The binder covers a surface of a TIGR02453 family protein from Bacteroidota that is made mostly of loops, with a patch of strands rich in aromatic side chains and a few charged helical residues. The binder is a nanobody (VHH) of 118 residues, numbered sequentially along the chain rather than by an antibody scheme. All structures are computed, and every effect on binding is an estimate that has not been tested in the laboratory.

Target sequence: MDASNIIRFLNELRANNNKNWFDANRKWYEDVKSDFFEFSKKLIIGVSKFDSRINNPDIKDCTYRINRDIRFSNDKSPYKTHFGTFICPQGKKSGFGGYYFHIEPQGGDYLGNHLMAVGAYCPEKDELESIRTEIYDNPEKFIHALKQAKGFTFDESAKLKKNPKSYPADFKYIEYLKYKNYCIEKVLSEKDLQDPNLLEILLDNYKSAHAFNEIINKSIEYIKENA

Starting binder: QVQLVETGGGLVQPGGSLKLSCAASGSISSINLLGWYRQAPGKQRELVATMNREGDTDSEDSVKGRFTISRDNAKNTVYLQMNSLKPEDTAVYYCNAIERGGWLGNYWGQGTQVTVSS

Here is the predicted structure of the unmutated complex.
């Protein structure tokens, strides 16, 4: 993957975010999109080797359109300034936790960084309760999975300070029940993206977080099977 | 693909009230989690209140009983009713909306300033 060309495209798109510029540079877009999609297909194959829930999803079910919806935005920029791939069981809208790869140059207005992430983003109420129950019932398994997930951390800003109502306040790991998202993430530098071994590095890091994601997905699966 | 625009901020005296509005570019009825955050000068952004798709709300203890999150799905608008305002409530307030399952379904508004001062 030519990360420098993708990053350069996204920087120029951010500086010239309008239809005329995009149409004039459509071939450049198609080239960087194709490069990102081909890299993402390699990610899908690699993840499938260690996560049996991933059954070779179509690339379009793991990726997102470039267009923004700007009807009510002060920012009328029509195009996203990032690329993302979300690899999860049964497609990106299933609600299962998965493996996320994101390229967004600094100065973007979405995530503001390149990153990788693992887990379930914004679980439904019953799924969230199922995840919390699993952590409460088997806390050492959960902590062990987090320690294996080298370099990944939670977003502490998305966490309430108060204890959840359904759990004892003296539960040793009560802090892990306060998240609204059960995702762990790792910021990537531009140097990381330019590494010729990037694919192997990403897959190794995703694999290290598989036990975490499996705890999340068993909890979600329980809800889907008993719905 | 949801865009969020906050309005209703301003200057208010201690003990006063404000109602913040967050207009969404698309339907908010399918959004799994709606939230209000705030960031005071020199502090990290903190979560203030949330509402899930079922309409259950949650809020930080420092604003509990004073702030109420609500929504109007027909108008695609999220609200934060702020009562009994204190100087420590001074911050930029941000609307947040999160779609289920997709990493890229996390949307933020640009923020609206609330200043509580005599």
């Amino acid at each position: 993957m030519d990360a420098s060309n993708i990053i350069r495209f996204l920087n120029e798109l951010r500086a010239n975010n309008n239809k005329n510029w995009f149409d004039a540079n459509r071939k450049w877009y198609e080239d960087v999109k194709s490069d990102f999609f081909e890299f993402s297909k390699k990610l899908i194959i690699g993840v499938s080797k260690f996560d049996s829930r991933i059954n070779n999803p179509d690339i379009k079910d793991c990726t997102y359109r470039i267009n923004r919806d700007i009807r009510f935005s002060n920012d009328k920029s029509p195009y996203k300034t990032h690329f993302g791939t979300f690899i999860c069981p049964q497609g990106k809208k299933s609600g299962f936790g998965g493996y996320y790869f994101h390229i967004e140059p600094q100065g973007g207005d979405y995530l503001g960084n390149h990153l990788m992430a693992v887990g379930a983003y914004c679980p439904e109420k019953d799924e969230l309760e199922s995840i919390r129950t699993e952590i409460y019932d088997n806390p050492e398994k959960f902590i062990h999975a987090l320690k294996q997930a080298k370099g990944f951390t939670f977003d502490e800003s998305a966490k309430l300070k108060k204890n959840p109502k359904s759990y004892p306040a003296d539960f040793k790991y009560i802090e892990y029940l306060k998240y609204k998202n059960y995702c762990i993430e790792k910021v990537l530098s531009e140097k990381d993206l330019q590494d010729p071994n990037l694919l192997e590095i990403l897959l190794d890091n995703y694999k290290s977080a598989h036990a975490f994601n499996e705890i999340i997905n068993k909890s979600i699966e329980y809800i889907k099977e008993n719905a | 693909q949801v865009q969020l625009v906050e309005t209703g901020g301003g200057l208010v005296q201690p003990g006063g009230s404000l109602k913040l509005s967050c207009a969404a570019s698309g339907s908010i009825s399918s959004i799994n989690l709606l939230g209000w955050y705030r960031q005071a000068p020199g502090k990290q952004r903190e979560l203030v209140a949330t509402m899930n798709r079922e309409g259950d709300t949650d809020s930080e203890d420092s604003v509990k009983g004073r702030f109420t999150i609500s929504r109007d799905n027909a108008k695609n608008t999220v609200y934060l009713q702020m009562n009994s305002l204190k100087p420590e409530d001074t911050a930029v307030y941000y609307c947040n909306a999160i779609e289920r399952g997709g990493w890229l379904g996390n949307y933020w508004g640009q923020g609206t300033q609330v200043t509580v001062s005599s």

Each candidate is made from the best design so far, called the reference, and compared with it. All mutations are in the binder.

D58N, in CDR2, is predicted to render the binder less sticky toward the target. In the reference, D58 rests against target L160 and forms salt bridges with target K162 and K180. The variant has no reliable modeled pose. Asparagine is nearly the same size as aspartate, so the missing negative charge is the likely cause.

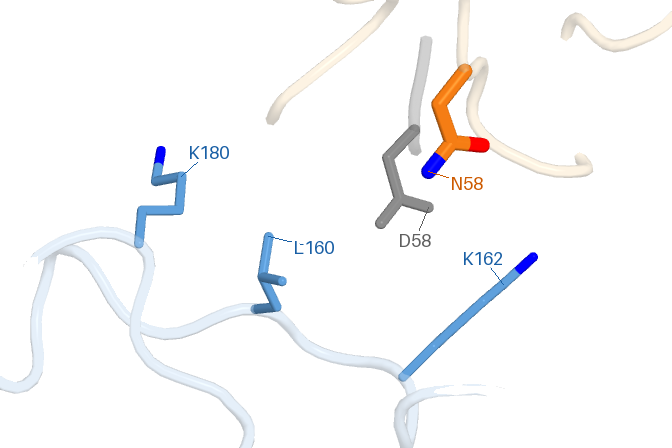
D58N beside target L160, K162 and K180, with the old side chain in gray, the new one in orange and target residues in blue. In every panel, a dashed line is a polar contact in that particular model; the description keeps to bonds found in a majority of the models.

With N32A in CDR1 and W103F in CDR3, the binder is expected to bind less readily. N32 hydrogen-bonds to the backbone of target C122 and P123, while W103 lies against target Y100, A117, Y121 and C183. The candidate cannot be placed with confidence, and the loss of polar bonding cannot be separated from the effect of a smaller ring.

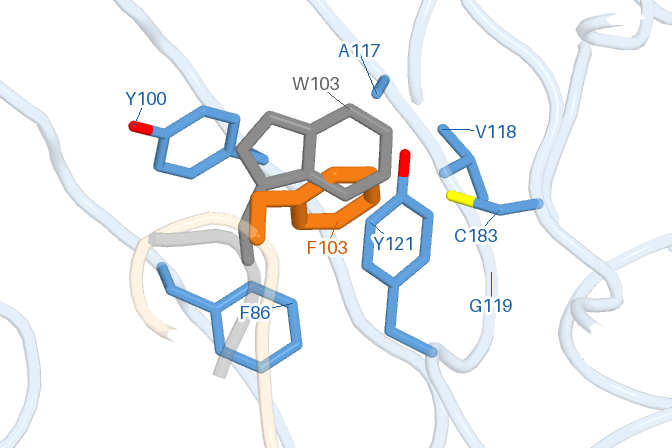
W103F among target F86, Y100, A117, Y121 and C183.

The R53P variant is predicted to perform worse than the reference. R53, in CDR2, forms a salt bridge with target E124. Proline removes the charge and constrains the backbone, and either could account for the uncertain pose that results.

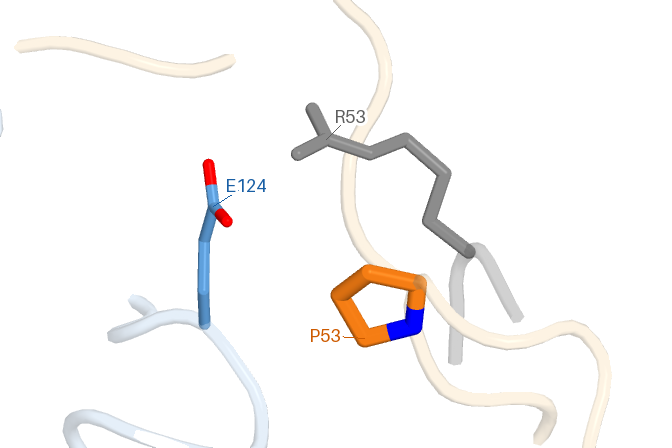
R53P near target E124, with the variant laid onto the earlier design's pose.

If D56Y is built into CDR2, the target is expected to find the binder an essentially unchanged partner. The salt bridge from D56 to target K125 gives way to packing of the tyrosine against the same lysine, and binder E54 no longer sits close to the like-charged target E124. These changes may offset the lost ion pair. The reference keeps D56.

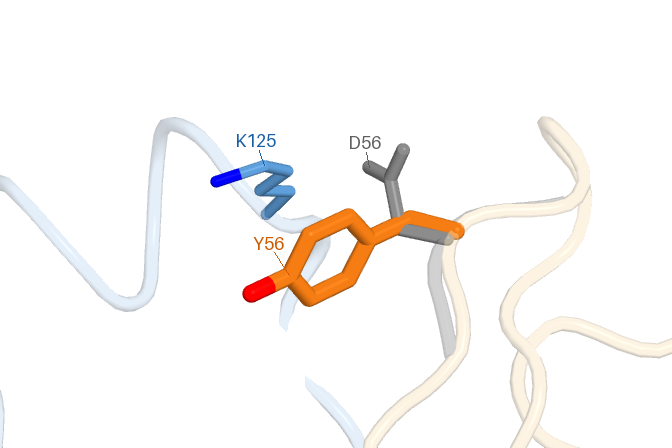
D56Y beside target K125.

Next to the reference, the E54T variant binds about equally well in the model. Threonine removes the CDR2 charge near target E124 and makes no steady contact of its own. The apparent repulsion therefore seems to cost little, and the mutation is not retained.

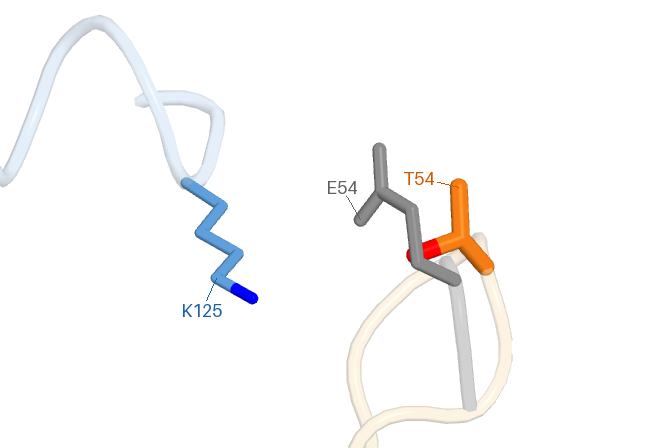
E54T near target K125.

Introduced into CDR2, R53I is a predicted setback for binding. Isoleucine cannot replace the salt bridge to target E124, and no dependable pose emerges. Because it restricts the backbone far less than proline does, the loss common to both substitutions, a long positive side chain, becomes the more plausible explanation.

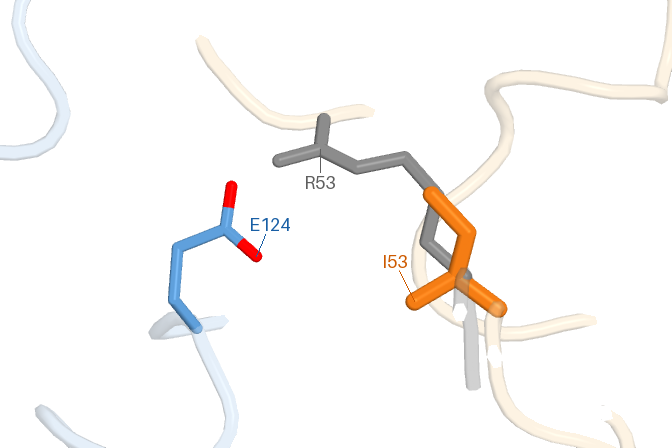
R53I near target E124.

R100K and W103I, both in CDR3, together make the binder less sticky by prediction. Binder R100 forms salt bridges with target E124 and E127, touches G95 and hydrogen-bonds to the S94 backbone. Lysine keeps the charge but offers less hydrogen bonding, while isoleucine takes away the ring that W103 sets against target Y100 and Y121. The pose is unresolved, and either mutation could be responsible.

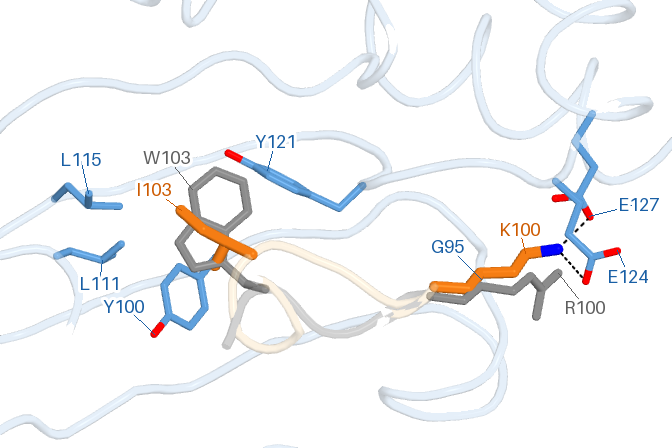
R100K and W103I with target G95, Y100, Y121, E124 and E127.

Carrying N52D in CDR2, the binder is expected to bind much as before. Both side chains only graze target K125, so the added charge finds no salt bridge. Binder E54 again loses its proximity to target E124 without evident benefit, and the reference stands.

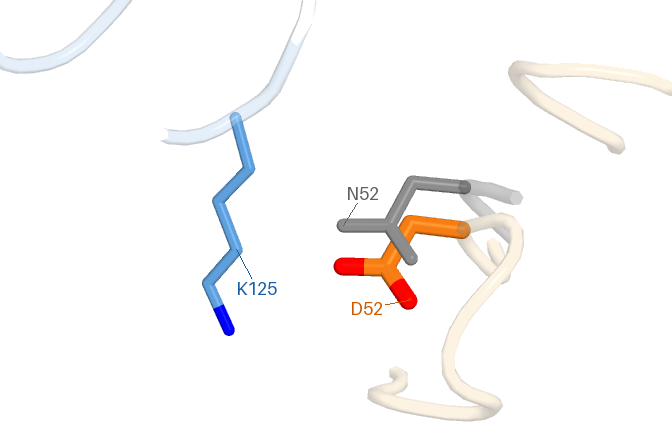
N52D near target K125.

The variant combining D58Q and R100N performs worse than the reference in the calculation. It neutralizes both the CDR2 acid facing target K162 and K180 and the CDR3 base facing target E124 and E127. No trustworthy pose is found. The result agrees with D58N but does not isolate either position.

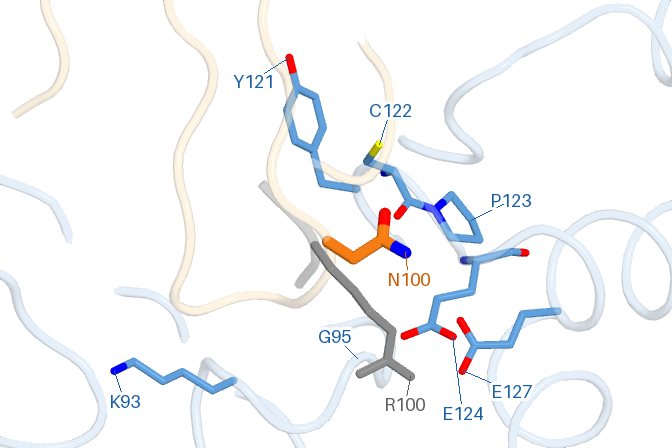
R100N near target G95, E124 and E127, with the variant laid onto the earlier design's pose.

With L104Q in CDR3, the target is predicted to gain a tighter partner. L104 lies against target Y64, H82, Y100 and Y110. Glutamine keeps the packing with Y64 and H82 and adds a hydrogen bond to H82, while framework S25 of the binder gains contact with target S73. Tyrosine and histidine rings carry polar groups, which probably explains why an amide suits this site better than a purely hydrophobic side chain. This candidate becomes the reference.

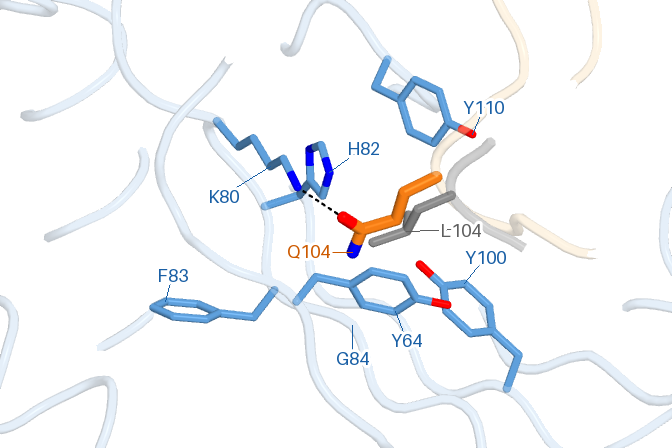
L104Q among target Y64, H82, Y100 and Y110.

Compared with that reference, a variant adding G101D and W103F in CDR3 is predicted to bind better. G101 makes a backbone hydrogen bond with target Y121. D101 instead bonds through its backbone to target Y64, lies against that residue and forms a salt bridge with target K93. F103 retains the tryptophan's contacts with target F86, Y100, A117 and C183 and its backbone bond to Y110, but touches G119 in place of Y121.

Nearby, binder N32 trades its bonds to the target C122 and P123 backbone for one to E124. Binder R100 picks up contact with target G95 and a bond to the C122 backbone, and leaves the like-charged K224. Neither mutation can be credited alone, although phenylalanine is evidently acceptable in this setting, which hints that N32A contributed to the earlier loss. Both mutations join L104Q in the reference.

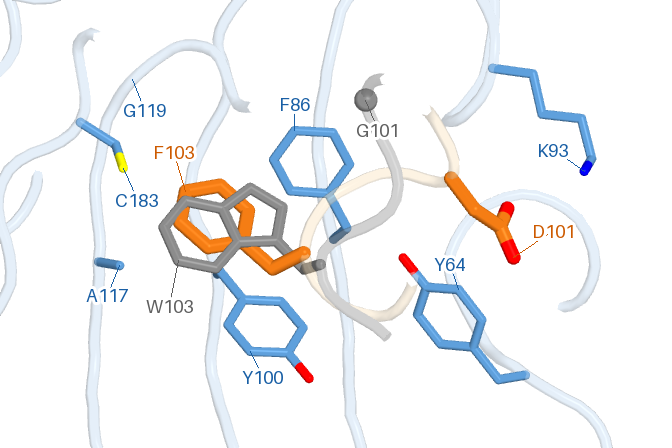
W103F and G101D with target Y64, F86, K93, Y100, A117, G119 and C183.

Placed in CDR2, T50Y is a step back for modeled binding. Threonine and tyrosine each just brush target K180, but the neighbors change: binder D58 loses its salt bridge to K180, and both D58 and binder E60 lose contact with target L160. The larger ring appears to disturb this patch without adding a useful contact.

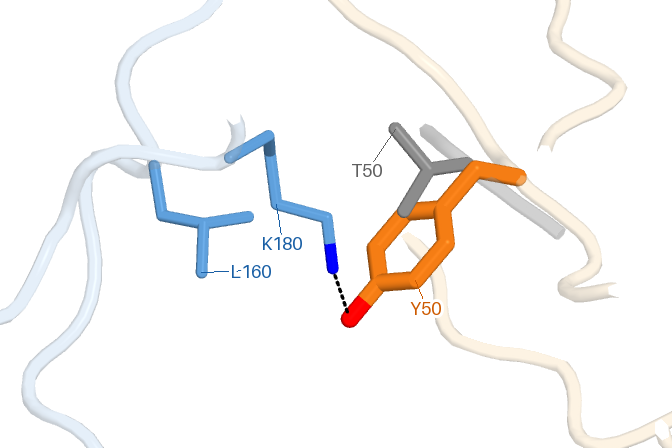
T50Y near target L160 and K180.

D56S in CDR2 and G105N in CDR3 together render the binder far less sticky in the prediction. D56 pairs with target K125, and the G105 backbone hydrogen-bonds to target Y110. The candidate's placement is unreliable. Since D56Y gives up the same salt bridge at no clear cost, suspicion falls on replacing the flexible glycine. Serine, however, cannot pack as tyrosine does, so the cause remains open.

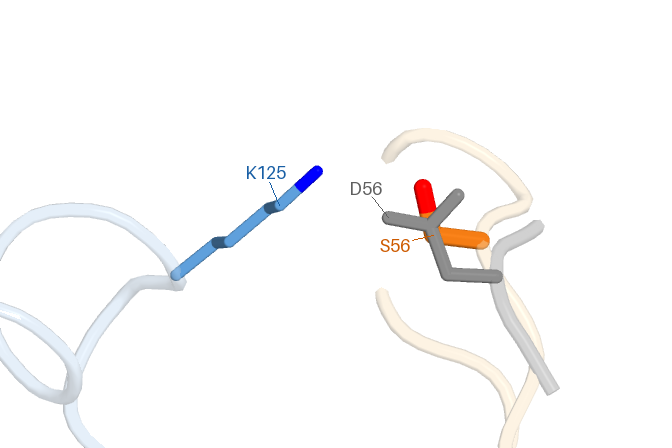
D56S beside target K125.

Given D58N, the current reference is expected to bind far less readily. Here the contacts can be followed: N58 holds none of the aspartate's interactions with target L160, K162 and K180. In the binder framework, L47 and E60 lose contact with L160, and E60 loses its bond to the target K161 backbone. New links from binder Y37 to K180 and binder D61 to K162 do not compensate. The charge at position 58 seems to hold the surrounding patch in place.

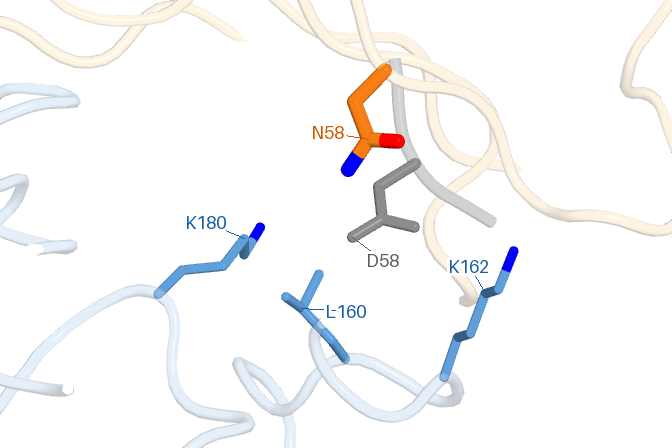
D58N with target L160, K162 and K180.

The Q104L variant, which restores the original CDR3 leucine, is predicted to perform worse than the reference. Q104 now hydrogen-bonds to target H82 and Y100, whereas leucine only rests against target Y64 and Y110. Smaller shifts occur elsewhere, including binder R100 exchanging packing with target E124 for Y121. The reversal supports a preference for the polar side chain in both versions of the loop.

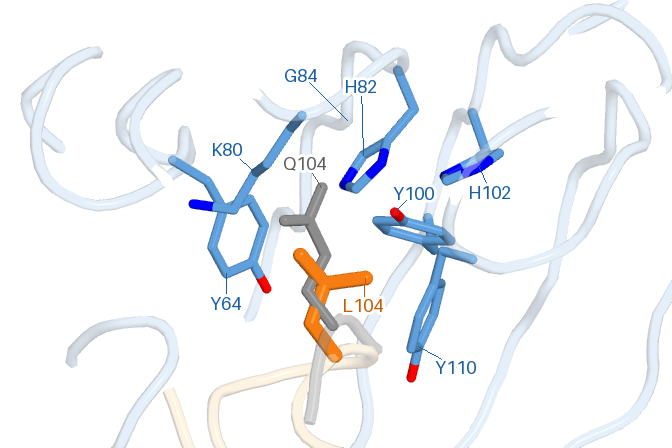
Q104L among target Y64, H82, Y100 and Y110.

If I98Q is engineered into CDR3, the binder is expected to be a tighter partner. I98 lies against target Y121 and C122. Glutamine gives up C122, keeps Y121 and reaches a hydrogen bond with target N181. Binder R100 also gains contact with target K93, although it returns to the vicinity of K224. As at position 104, the gain plausibly comes from adding a polar bond while preserving contact with a ring. The mutation is carried into the reference.

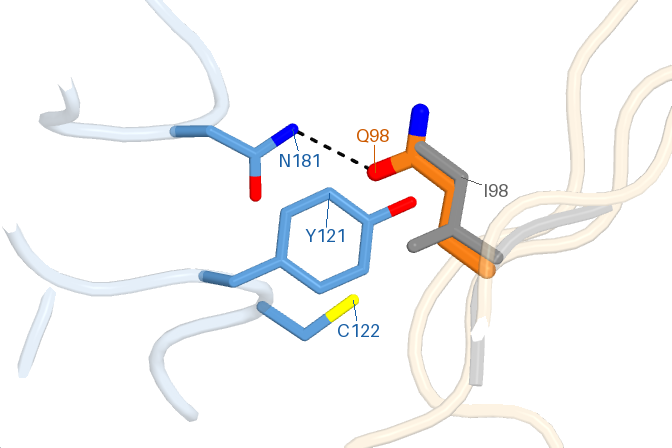
I98Q beside target Y121, C122 and N181.

Next to the reference, the variant with R53Q in CDR2 and G102Y in CDR3 is predicted to bind far worse. Q53 loses the salt bridge to target E124 and finds no lasting replacement. Y102 lies against target Y121 but lacks the glycine's bond to the target K92 backbone. Binder R100 loses target K93, and binder Q3 loses its bond to the target D69 backbone. The result fits the other substitutions of R53, but crowding by the tyrosine may also contribute.

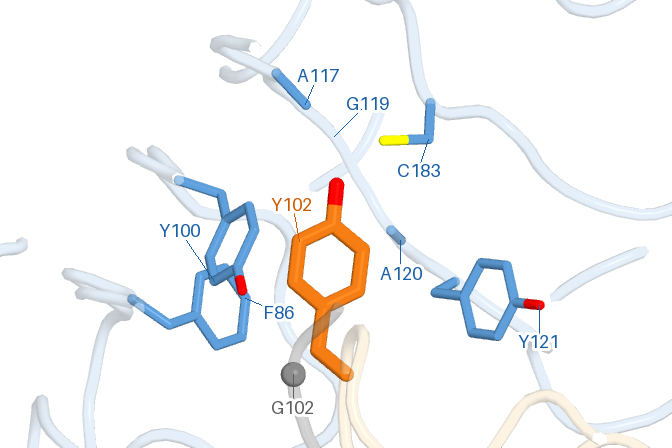
G102Y near target F86, Y100, Y121 and C183.

The best design carries I98Q, G101D, W103F and L104Q, all in CDR3. It is predicted to bind far better than the starting binder, with a confidently modeled interface.

Final binder: QVQLVETGGGLVQPGGSLKLSCAASGSISSINLLGWYRQAPGKQRELVATMNREGDTDSEDSVKGRFTISRDNAKNTVYLQMNSLKPEDTAVYYCNAQERDGFQGNYWGQGTQVTVSS

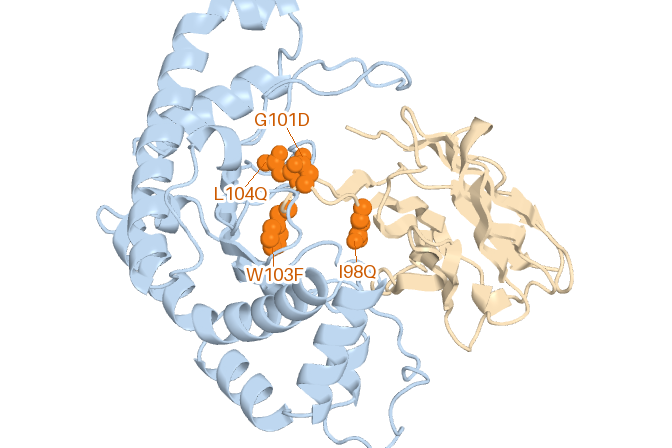
The whole final complex, with the target in pale blue, the binder in pale orange and the side chains that differ from the start as orange spheres.

For this target, the predictions favor a CDR3 that combines aromatic packing with well-placed amides. Binder F103 occupies the strand patch formed by target F86, Y100, A117, G119 and C183. Beside it, glutamine is preferred to an aliphatic side chain at position 104, facing target H82 and Y100, and at position 98, facing target Y121 and N181. Binder D101 lies against target Y64, but its benefit is seen only together with F103, and its salt bridge to K93 is absent from the final model.

The predictions also favor complementary charges around this core: an aspartate at binder position 58 for target K162 and K180, and an arginine at 53 for target E124. Binder R100, paired with target E127, and binder N32, G102 and G105 are prudent to keep, although each is changed only alongside another mutation. Positions 52, 54 and 56 accept the single substitutions tried without clear gain. The changes to avoid are neutralizing D58, replacing R53 with an uncharged residue, returning leucine to position 104 and placing a bulky ring at position 50.